# Mutating an antibody Fv against a Streptomyces peptidase inhibitor family I36 protein

Target: MRRAVHIKAAATALAGAAAFCLLKPAPAVASTAYGCDWPKVCFYLTGDDWSRRAPTAGYEDITRHFQELGPRSKGADWVFNSRNDDRALIRYTFGGRTGEVCLGPNKSLSLGAHTTVTHIKIEDSRAC

Starting Fv (heavy chain H:, light chain L:, each numbered sequentially): VH: QVQLVQSGAEVKKPGSSVKVSCKASGYTFDNNFYNWVRQAPGQGLEWMGRVNDDYSLKDYAEKFKKRVTITADKSTSTAYMELSSLRSEDTAVYYCARGLNLDGEIDYWGQGTLVTVSS VL: EIVLTQSPDFQSVTPKEKVTITCSANSAAYYMYWYQQKPDQSPKLWVHGASKLASGVPSRFSGSGSGTDFTLTINSLEAEDAATYYCHHGEHFYSTFGGGTKVEIK

Predicted complex (target, then binder):
């Protein structure tokens, strides 16, 4: 555990001015939970897709309006929000009714067989 | 293996409150739903409400909405149910139960906590 | 809100005979869960999705139905099947249980 920061600090034991510029966070490359690359909100059409860490669609734009999901995301059984600072509003239908759920950063949601996701809106706010 | 371990039985006086705990283990507490269901002696199951781990979803049965508070503390992997203004008809076994999905499916139940309300 | 009505409240059935339990919703429920509860025990998930048996449930059990009418059937009653059975409908905003059906061996 406790690795990357100390390794960089060890490399920067040199008291050079460049050390401050090199303290920029490492690239956010390892945020690939459930096969979902940051900064996507990933959809998984089936439970098999979820357990294989194989998203079938991903969305990453912050938008003012809900986006209708395409054929590789509409009706997905699982959704995962890989973002760290942005929430995803998910619109769905259930028994002919329309509903909405907020999916916070780094949260997953199992929809179940009877809840059909239809729309997404990613917002620049982490709190649900 | 999934386990939900509840706090022990309680005896309460009318007008007081009870808070029952439900400790989860054997799975990741986050991204799950925690339901509370009670069963009065000789009676059927009665759903009281649920929350998910971060309170983005919170639903209470109309009958209990004014008296029940359901909470979750992910730092301790524990769900709680607090019922206030207790009456003798609140004597029941209180179950916590895990929900996996938005459809409201319940797959695992705690052992139950007997709450007795008597003078 | 959906109200679930189970019938009968109680059955005493000769071993090896067929048991049928019904659950009627006052409006379309689309799916139904069934739970088995033995005395002094927690309920156990028995059938999900109206007809899919939970893990470890004997094949003598079956569930069926759609819309407003659902059934749980025990094809040939065994002693260990004596229990109370509950139907359950959960929506993400609301959940409800039927009144239960107690099954005993005659």
């Amino acid at each position: 555990m406790r690795r990357a920061v100390h390794i960089k600090a060890a490399a920067t034991a040199l008291a050079g001015a460049a050390a401050f510029c090199l303290l920029k966070p490492a690239p956010a490359v390892a945020s690939t939970a459930y096969g979902c690359d940051w900064p996507k909100v990933c959809f998984y059409l089936t439970g098999d897709d979820w357990s294989r860490r194989a998203p079938t669609a991903g969305y990453e734009d912050i938008t003012r309006h809900f986006q209708e999901l395409g054929p590789r995301s509409k009706g997905a059984d699982w959704v995962f929000n890989s973002r760290n600072d942005d929430r995803a509003l998910i619109r769905y239908t259930f028994g002919g009714r329309t509903g909405e759920v907020c999916l916070g950063p780094n949260k997953s949601l199992s929809l179940g067989a009877h809840t059909t996701v239809t729309h997404i809106k990613i917002e620049d706010s982490r709190a649900c | 293996q999934v386990q939900l371990v509840q706090s022990g039985a309680e005896v309460k006086k009318p007008g007081s409150s009870v808070k029952v705990s439900c400790k989860a283990s054997g799975y990741t507490f986050d991204n799950n739903f925690y339901n509370w269901v009670r069963q009065a002696p000789g009676q059927g199951l009665e759903w009281m409400g649920r929350v998910n781990d971060d309170y983005s979803l919170k639903d209470y049965a109309e009958k209990f909405k004014k008296r029940v508070t359901i909470t979750a503390d992910k730092s301790t992997s524990t769900a709680y149910m607090e019922l206030s203004s207790l009456r003798s008809e609140d004597t029941a076994v209180y179950y916590c139960a895990r929900g996996l999905n938005l459809d409201g499916e319940i797959d695992y139940w705690g052992q139950g906590t007997l709450v007795t309300v008597s003078s | 809100e959906i109200v679930l009505t189970q019938s009968p409240d109680f059955q005493s059935v000769t071993p090896k005979e067929k048991v049928t339990i019904t659950c009627s919703a006052n409006s379309a429920a689309y799916y139904m869960y069934w739970y088995q509860q033995k005395p002094d025990q927690s309920p156990k998930l028995w059938v999900h999705g109206a007809s899919k048996l939970a893990s470890g449930v004997p094949s003598r059990f079956s569930g069926s139905g759609s819309g407003t009418d659902f059934t749980l059937t025990i094809n040939s009653l065994e002693a260990e099947d004596a229990a109370t059975y509950y139907c359950h409908h959960g929506e993400h905003f609301y959940s409800t249980f039927g009144g239960g059906t107690k099954v005993e061996i005659k």

All structures and binding effects here are predicted by computation, not measured in a laboratory.

## Round 1: H:D53E+L:Y30I

Problem: Where does predicted binding with H:D53E+L:Y30I land relative to the starting design, our first incumbent?

Solution: Below it. H:D53 forms a salt bridge with target K107, which the longer glutamate loses despite having the same charge. L:Y30 rests against target G95, while isoleucine only grazes G95 and H114. Contacts around target S108 and L109 also shift from H:N31 and H:F33 to H:Y55. Either mutation could be responsible, and neither is kept.

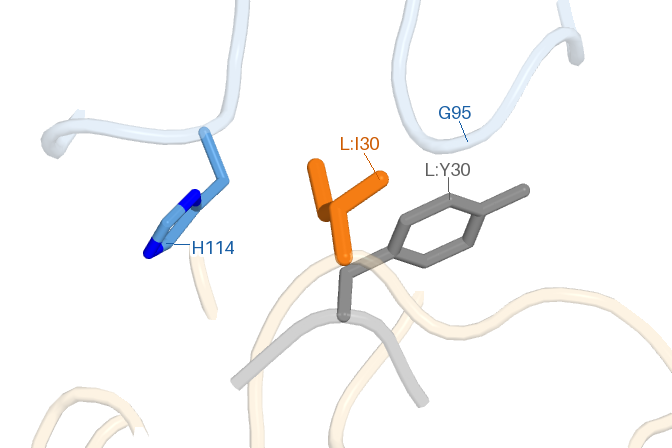
L:Y30I near target G95 and H114, with the old side chain gray, the new one orange and target residues blue. These views use one predicted model apiece and draw its polar contacts as dashes; the text counts only contacts that most of the models share.

## Round 2: H:Y55I

Problem: True or false: with H:Y55I, the Fv is no longer predicted to bind as well as the incumbent.

Solution: False; predicted binding improves. In CDR-H2, tyrosine has no stable partner, whereas isoleucine nestles against target V101 and L109. Covering these hydrophobic strand residues probably outweighs losing the H:L57 contact with V101 and some H:N31 contacts with target S108. This variant becomes the incumbent.

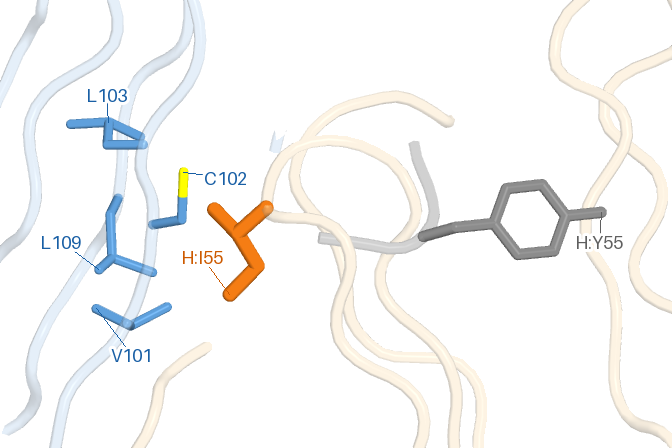
H:Y55I beside target V101, C102, L103 and L109, with the old binder overlaid on the new pose.

## Round 3: H:F33L+H:S56Y

Problem: Is H:F33L+H:S56Y harmful or helpful?

Solution: Harmful, the prediction suggests. H:F33 in CDR-H1 leans on target L109, and the smaller leucine loses that contact. At H:56, tyrosine meets target C128 just as serine does. Uncovering L109 is a plausible cause, though the bulky tyrosine cannot be cleared. The incumbent stays.

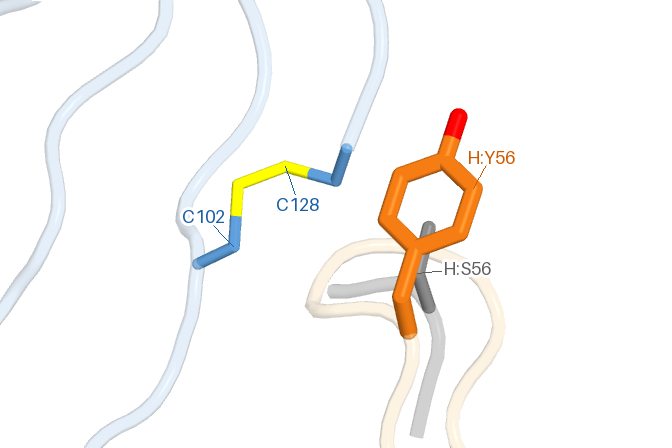
H:S56Y beside target C102 and C128.

## Round 4: L:H92S

Problem: In which direction does L:H92S push predicted binding?

Solution: Nowhere much. In CDR-L3, serine still touches target Y92 but lacks histidine's hydrogen bond to it. That bond may be worth little, or new contacts elsewhere, such as L:F93 with target R97, may compensate. The mutation is not kept.

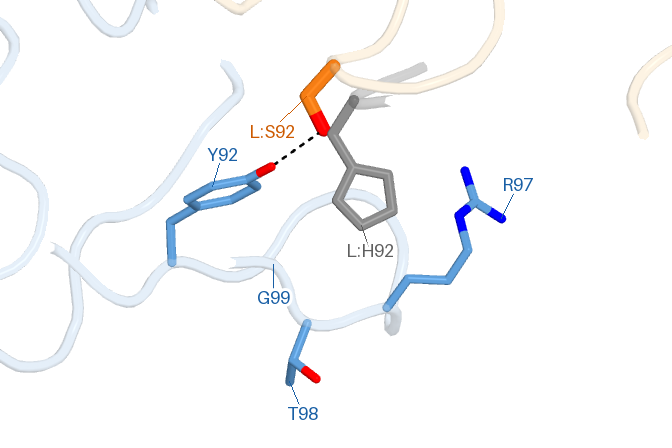
L:H92S with target Y92, R97, T98 and G99.

## Round 5: H:G99S

Problem: Would H:G99S help or hurt the modelled interaction?

Solution: Neither, really. This CDR-H3 position makes no lasting target contact as glycine or serine, which may be why a small side chain is tolerated. The incumbent stands.

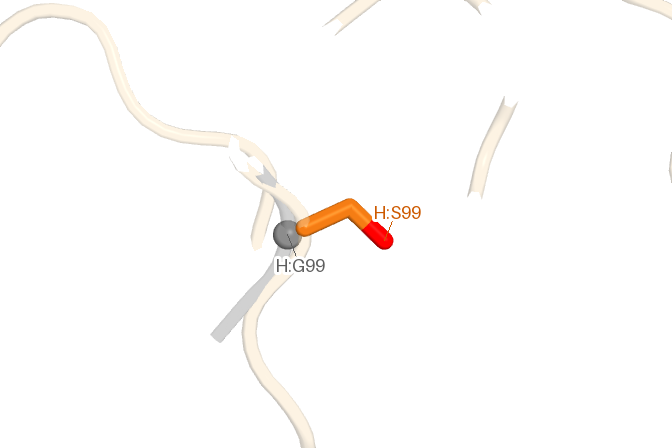
H:G99S, with no target residue near enough to draw.

## Round 6: L:G49V

Problem: Where does the L:G49V variant land relative to the incumbent?

Solution: About on par in predicted binding. L:G49 in CDR-L2 only brushes target H114, and valine finds no stable contact, so its added hydrophobic surface seems to go unused. Glycine stays.

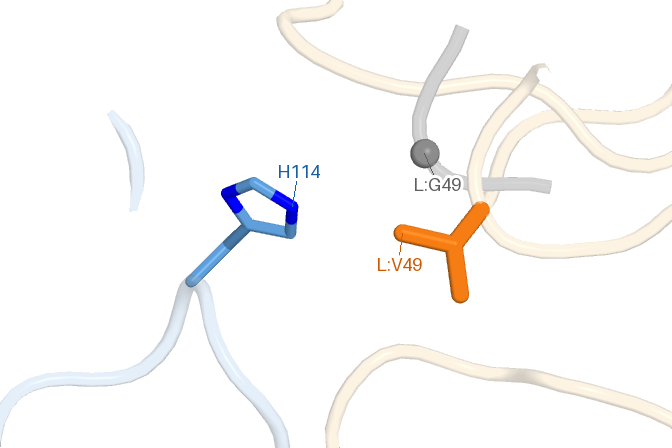
L:G49V near target H114.

## Round 7: H:N32H+H:D54N

Problem: True or false: with H:N32H+H:D54N, predicted binding falls short of the incumbent's.

Solution: False; it is computed to be far better. H:D54 forms a salt bridge with target K107. Asparagine gives up the charge but stays against K107 and hydrogen-bonds to the target backbone at S108 and, through its own backbone, at G104. H:D30 now pairs with K107, while H:I55 adds target C102 and H:N101 adds target L111.

H:32 has no lasting contact before or after, so H:D54N looks the likelier cause, but an effect of histidine on CDR-H1's shape cannot be excluded. Both mutations carry forward.

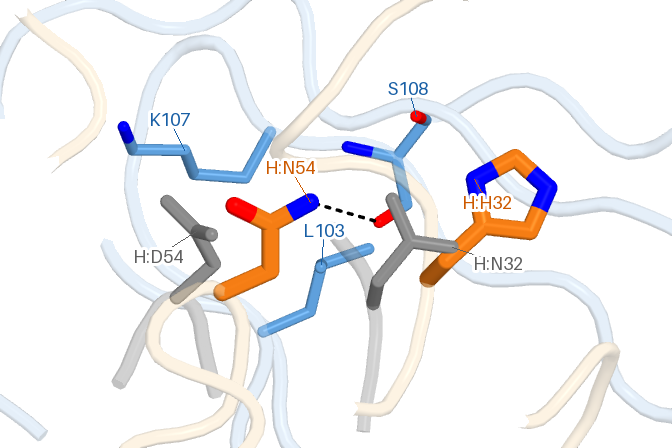
H:D54N and H:N32H with target L103, K107 and S108.

## Round 8: L:H92L

Problem: Is L:H92L harmful or helpful to predicted binding?

Solution: Helpful, apparently. In this incumbent, histidine lies against target Y92 without a hydrogen bond. Leucine only skims target Y92 and V101, and L:Y94 gains contact with target R97. A nonpolar side chain may suit these surroundings, but such light contacts do not clearly explain the gain. The mutation joins the incumbent.

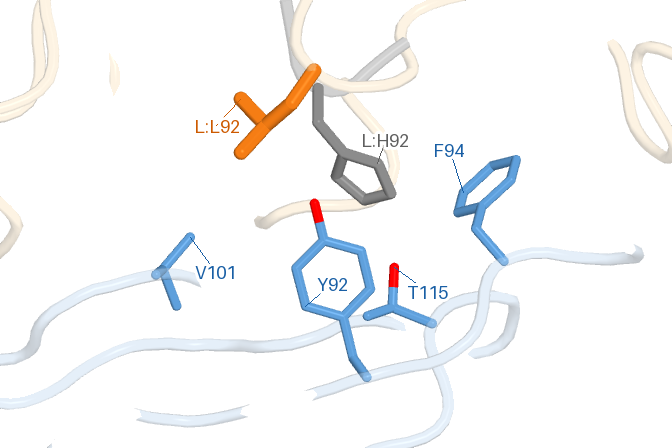
L:H92L with target Y92, F94, V101 and T115.

## Round 9: H:I55G

Problem: In which direction does H:I55G push predicted binding?

Solution: Steeply downward. Isoleucine spans target V101, C102, L103 and L109; with glycine, the Fv cannot be placed reliably on the target. Removing the side chain probably removes a hydrophobic anchor and may also loosen CDR-H2. Isoleucine stays.

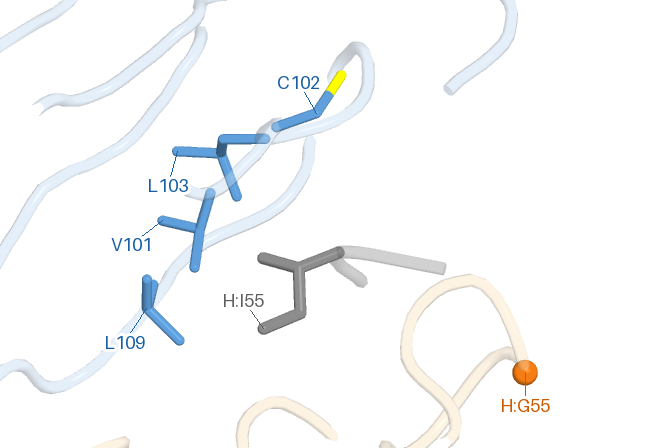
H:I55G overlaid on the earlier design's pose, beside target V101, C102, L103 and L109.

## Round 10: H:D103S

Problem: Would H:D103S help or hurt the modelled interaction?

Solution: Hurt, and badly. H:D103 in CDR-H3 sits against target G112 and H114, hydrogen-bonding to the backbone of A113, H114 and T115 and to the T115 side chain. Serine keeps a bond to T115 and picks up the target L111 backbone, but loses the rest. A carboxylate can accept several hydrogen bonds at once, and a short hydroxyl probably cannot hold this loop as well. The incumbent stands.

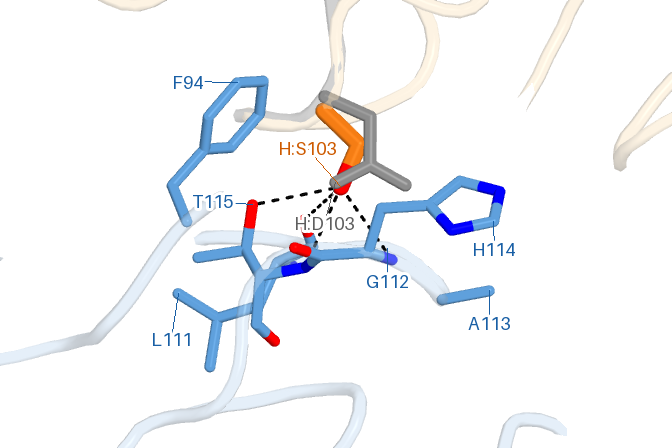
H:D103S with target F94 and L111 through T115.

## Round 11: H:I55L+L:Y31L

Problem: Where does H:I55L+L:Y31L land relative to the incumbent?

Solution: Far below it in predicted binding. Leucine at H:55 keeps target V101, L103 and L109 but misses C102. Leucine at L:31 touches target F94 and H114, as tyrosine does. Among other shifts, H:F33 leaves L109 and L:H89 leaves F94. Leucine's different branching may fit H:55 poorly, but this round alone cannot separate the mutations. Both are dropped.

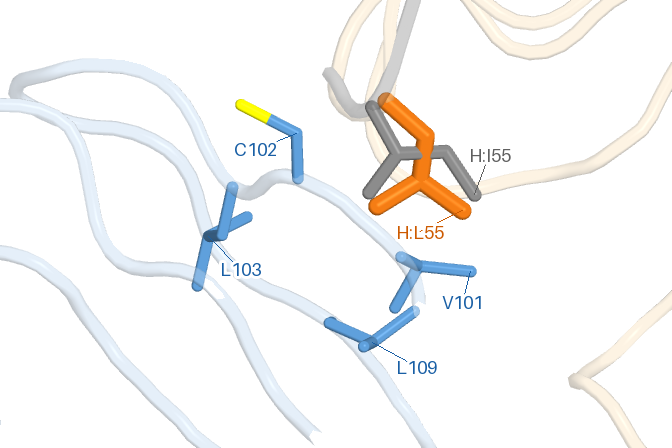
H:I55L beside target V101, C102, L103 and L109.

## Round 12: H:N52T+L:L92Y

Problem: True or false: with H:N52T+L:L92Y, the Fv is no longer expected to bind as well as the incumbent.

Solution: True; predicted binding is much weaker. Threonine at H:52 loses asparagine's glancing contact with target L109. Tyrosine at L:92 presses against target Y92 and V101 and hydrogen-bonds to the E100 backbone, yet L:A28 and L:Y94 both lose target R97. The larger ring may displace the light-chain loops, or threonine may disturb CDR-H2. Neither mutation is kept.

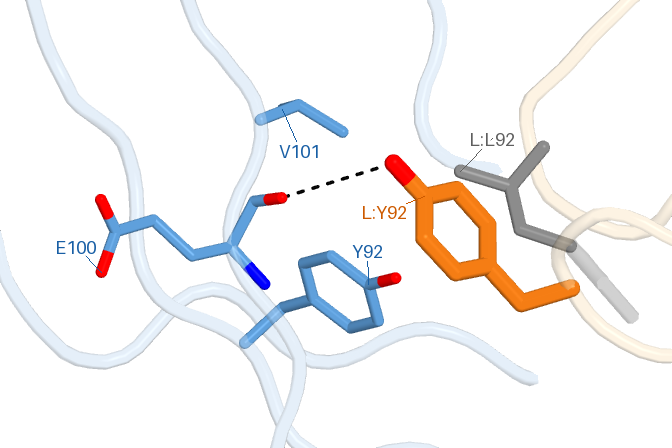
L:L92Y with target Y92, E100 and V101.

## Round 13: H:N101S

Problem: Is H:N101S harmful or helpful?

Solution: Neither, by the prediction. H:N101 in CDR-H3 lies along target S110, L111 and G112. Serine reaches only S110, and H:L102 loses its backbone hydrogen bond with L111. These contacts appear dispensable, but with no gain the incumbent stays.

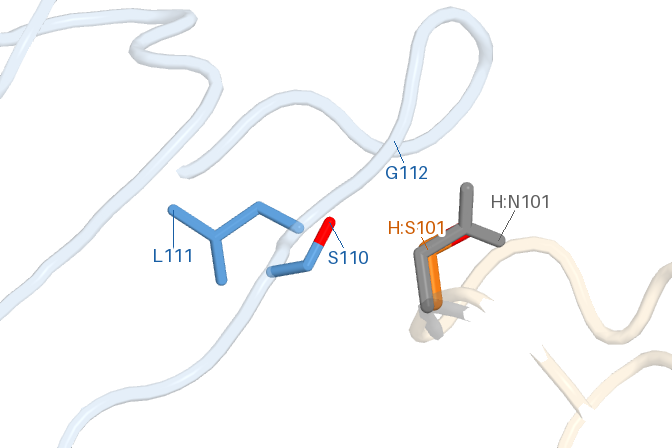
H:N101S beside target S110, L111 and G112.

## Round 14: L:Y31L

Problem: In which direction does L:Y31L alone push predicted binding?

Solution: It stays roughly put. Leucine preserves this CDR-L1 position's contacts with target F94 and H114, so the aromatic ring seems unnecessary. L:H89 again leaves F94, without evident cost. The large loss in round 11 therefore points to H:I55L, either alone or in combination with L:Y31L. The incumbent is unchanged.

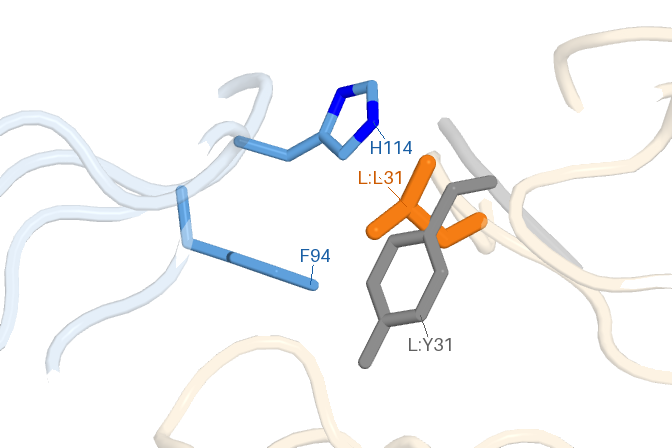
L:Y31L with target F94 and H114.

## H:N32H+H:D54N+H:Y55I+L:H92L together

The best design carries these four mutations and is predicted to bind far better than the start, with a confidently modelled interface.

Final sequence: VH: QVQLVQSGAEVKKPGSSVKVSCKASGYTFDNHFYNWVRQAPGQGLEWMGRVNDNISLKDYAEKFKKRVTITADKSTSTAYMELSSLRSEDTAVYYCARGLNLDGEIDYWGQGTLVTVSS VL: EIVLTQSPDFQSVTPKEKVTITCSANSAAYYMYWYQQKPDQSPKLWVHGASKLASGVPSRFSGSGSGTDFTLTINSLEAEDAATYYCHHGELFYSTFGGGTKVEIK

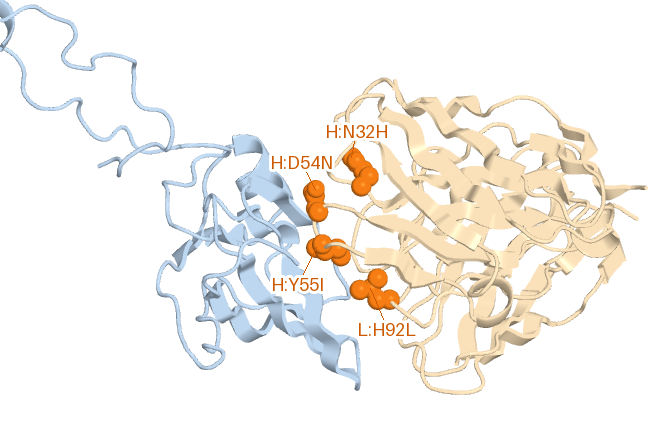
The final complex, with the target pale blue, the binder pale orange and side chains that differ from the start as orange spheres.

## What this target wants

The predictions favor two heavy-chain anchors: isoleucine at H:55, fitted to target V101, C102, L103 and L109, and aspartate at H:103, hydrogen-bonded to the target loop from A113 to T115. They also favor asparagine at H:54, tested only alongside H:N32H, with H:D30 supplying the charge opposite target K107. H:L102 makes broad hydrophobic contact and L:E91 pairs with target R97, though neither is varied here.

On the light chain, leucine is the preferred residue tried at L:92, and either tyrosine or leucine serves at L:31. Serine at H:99 or H:101 and valine at L:49 make little difference.

The predictions argue against glycine, tyrosine and probably leucine at H:55, and against serine at H:103. H:D53E+L:Y30I, H:F33L+H:S56Y and H:N52T+L:L92Y are disfavored as pairs, with individual blame unresolved. Against this target, neither similar chemistry nor extra contacts at the mutated position ensures that predicted binding holds.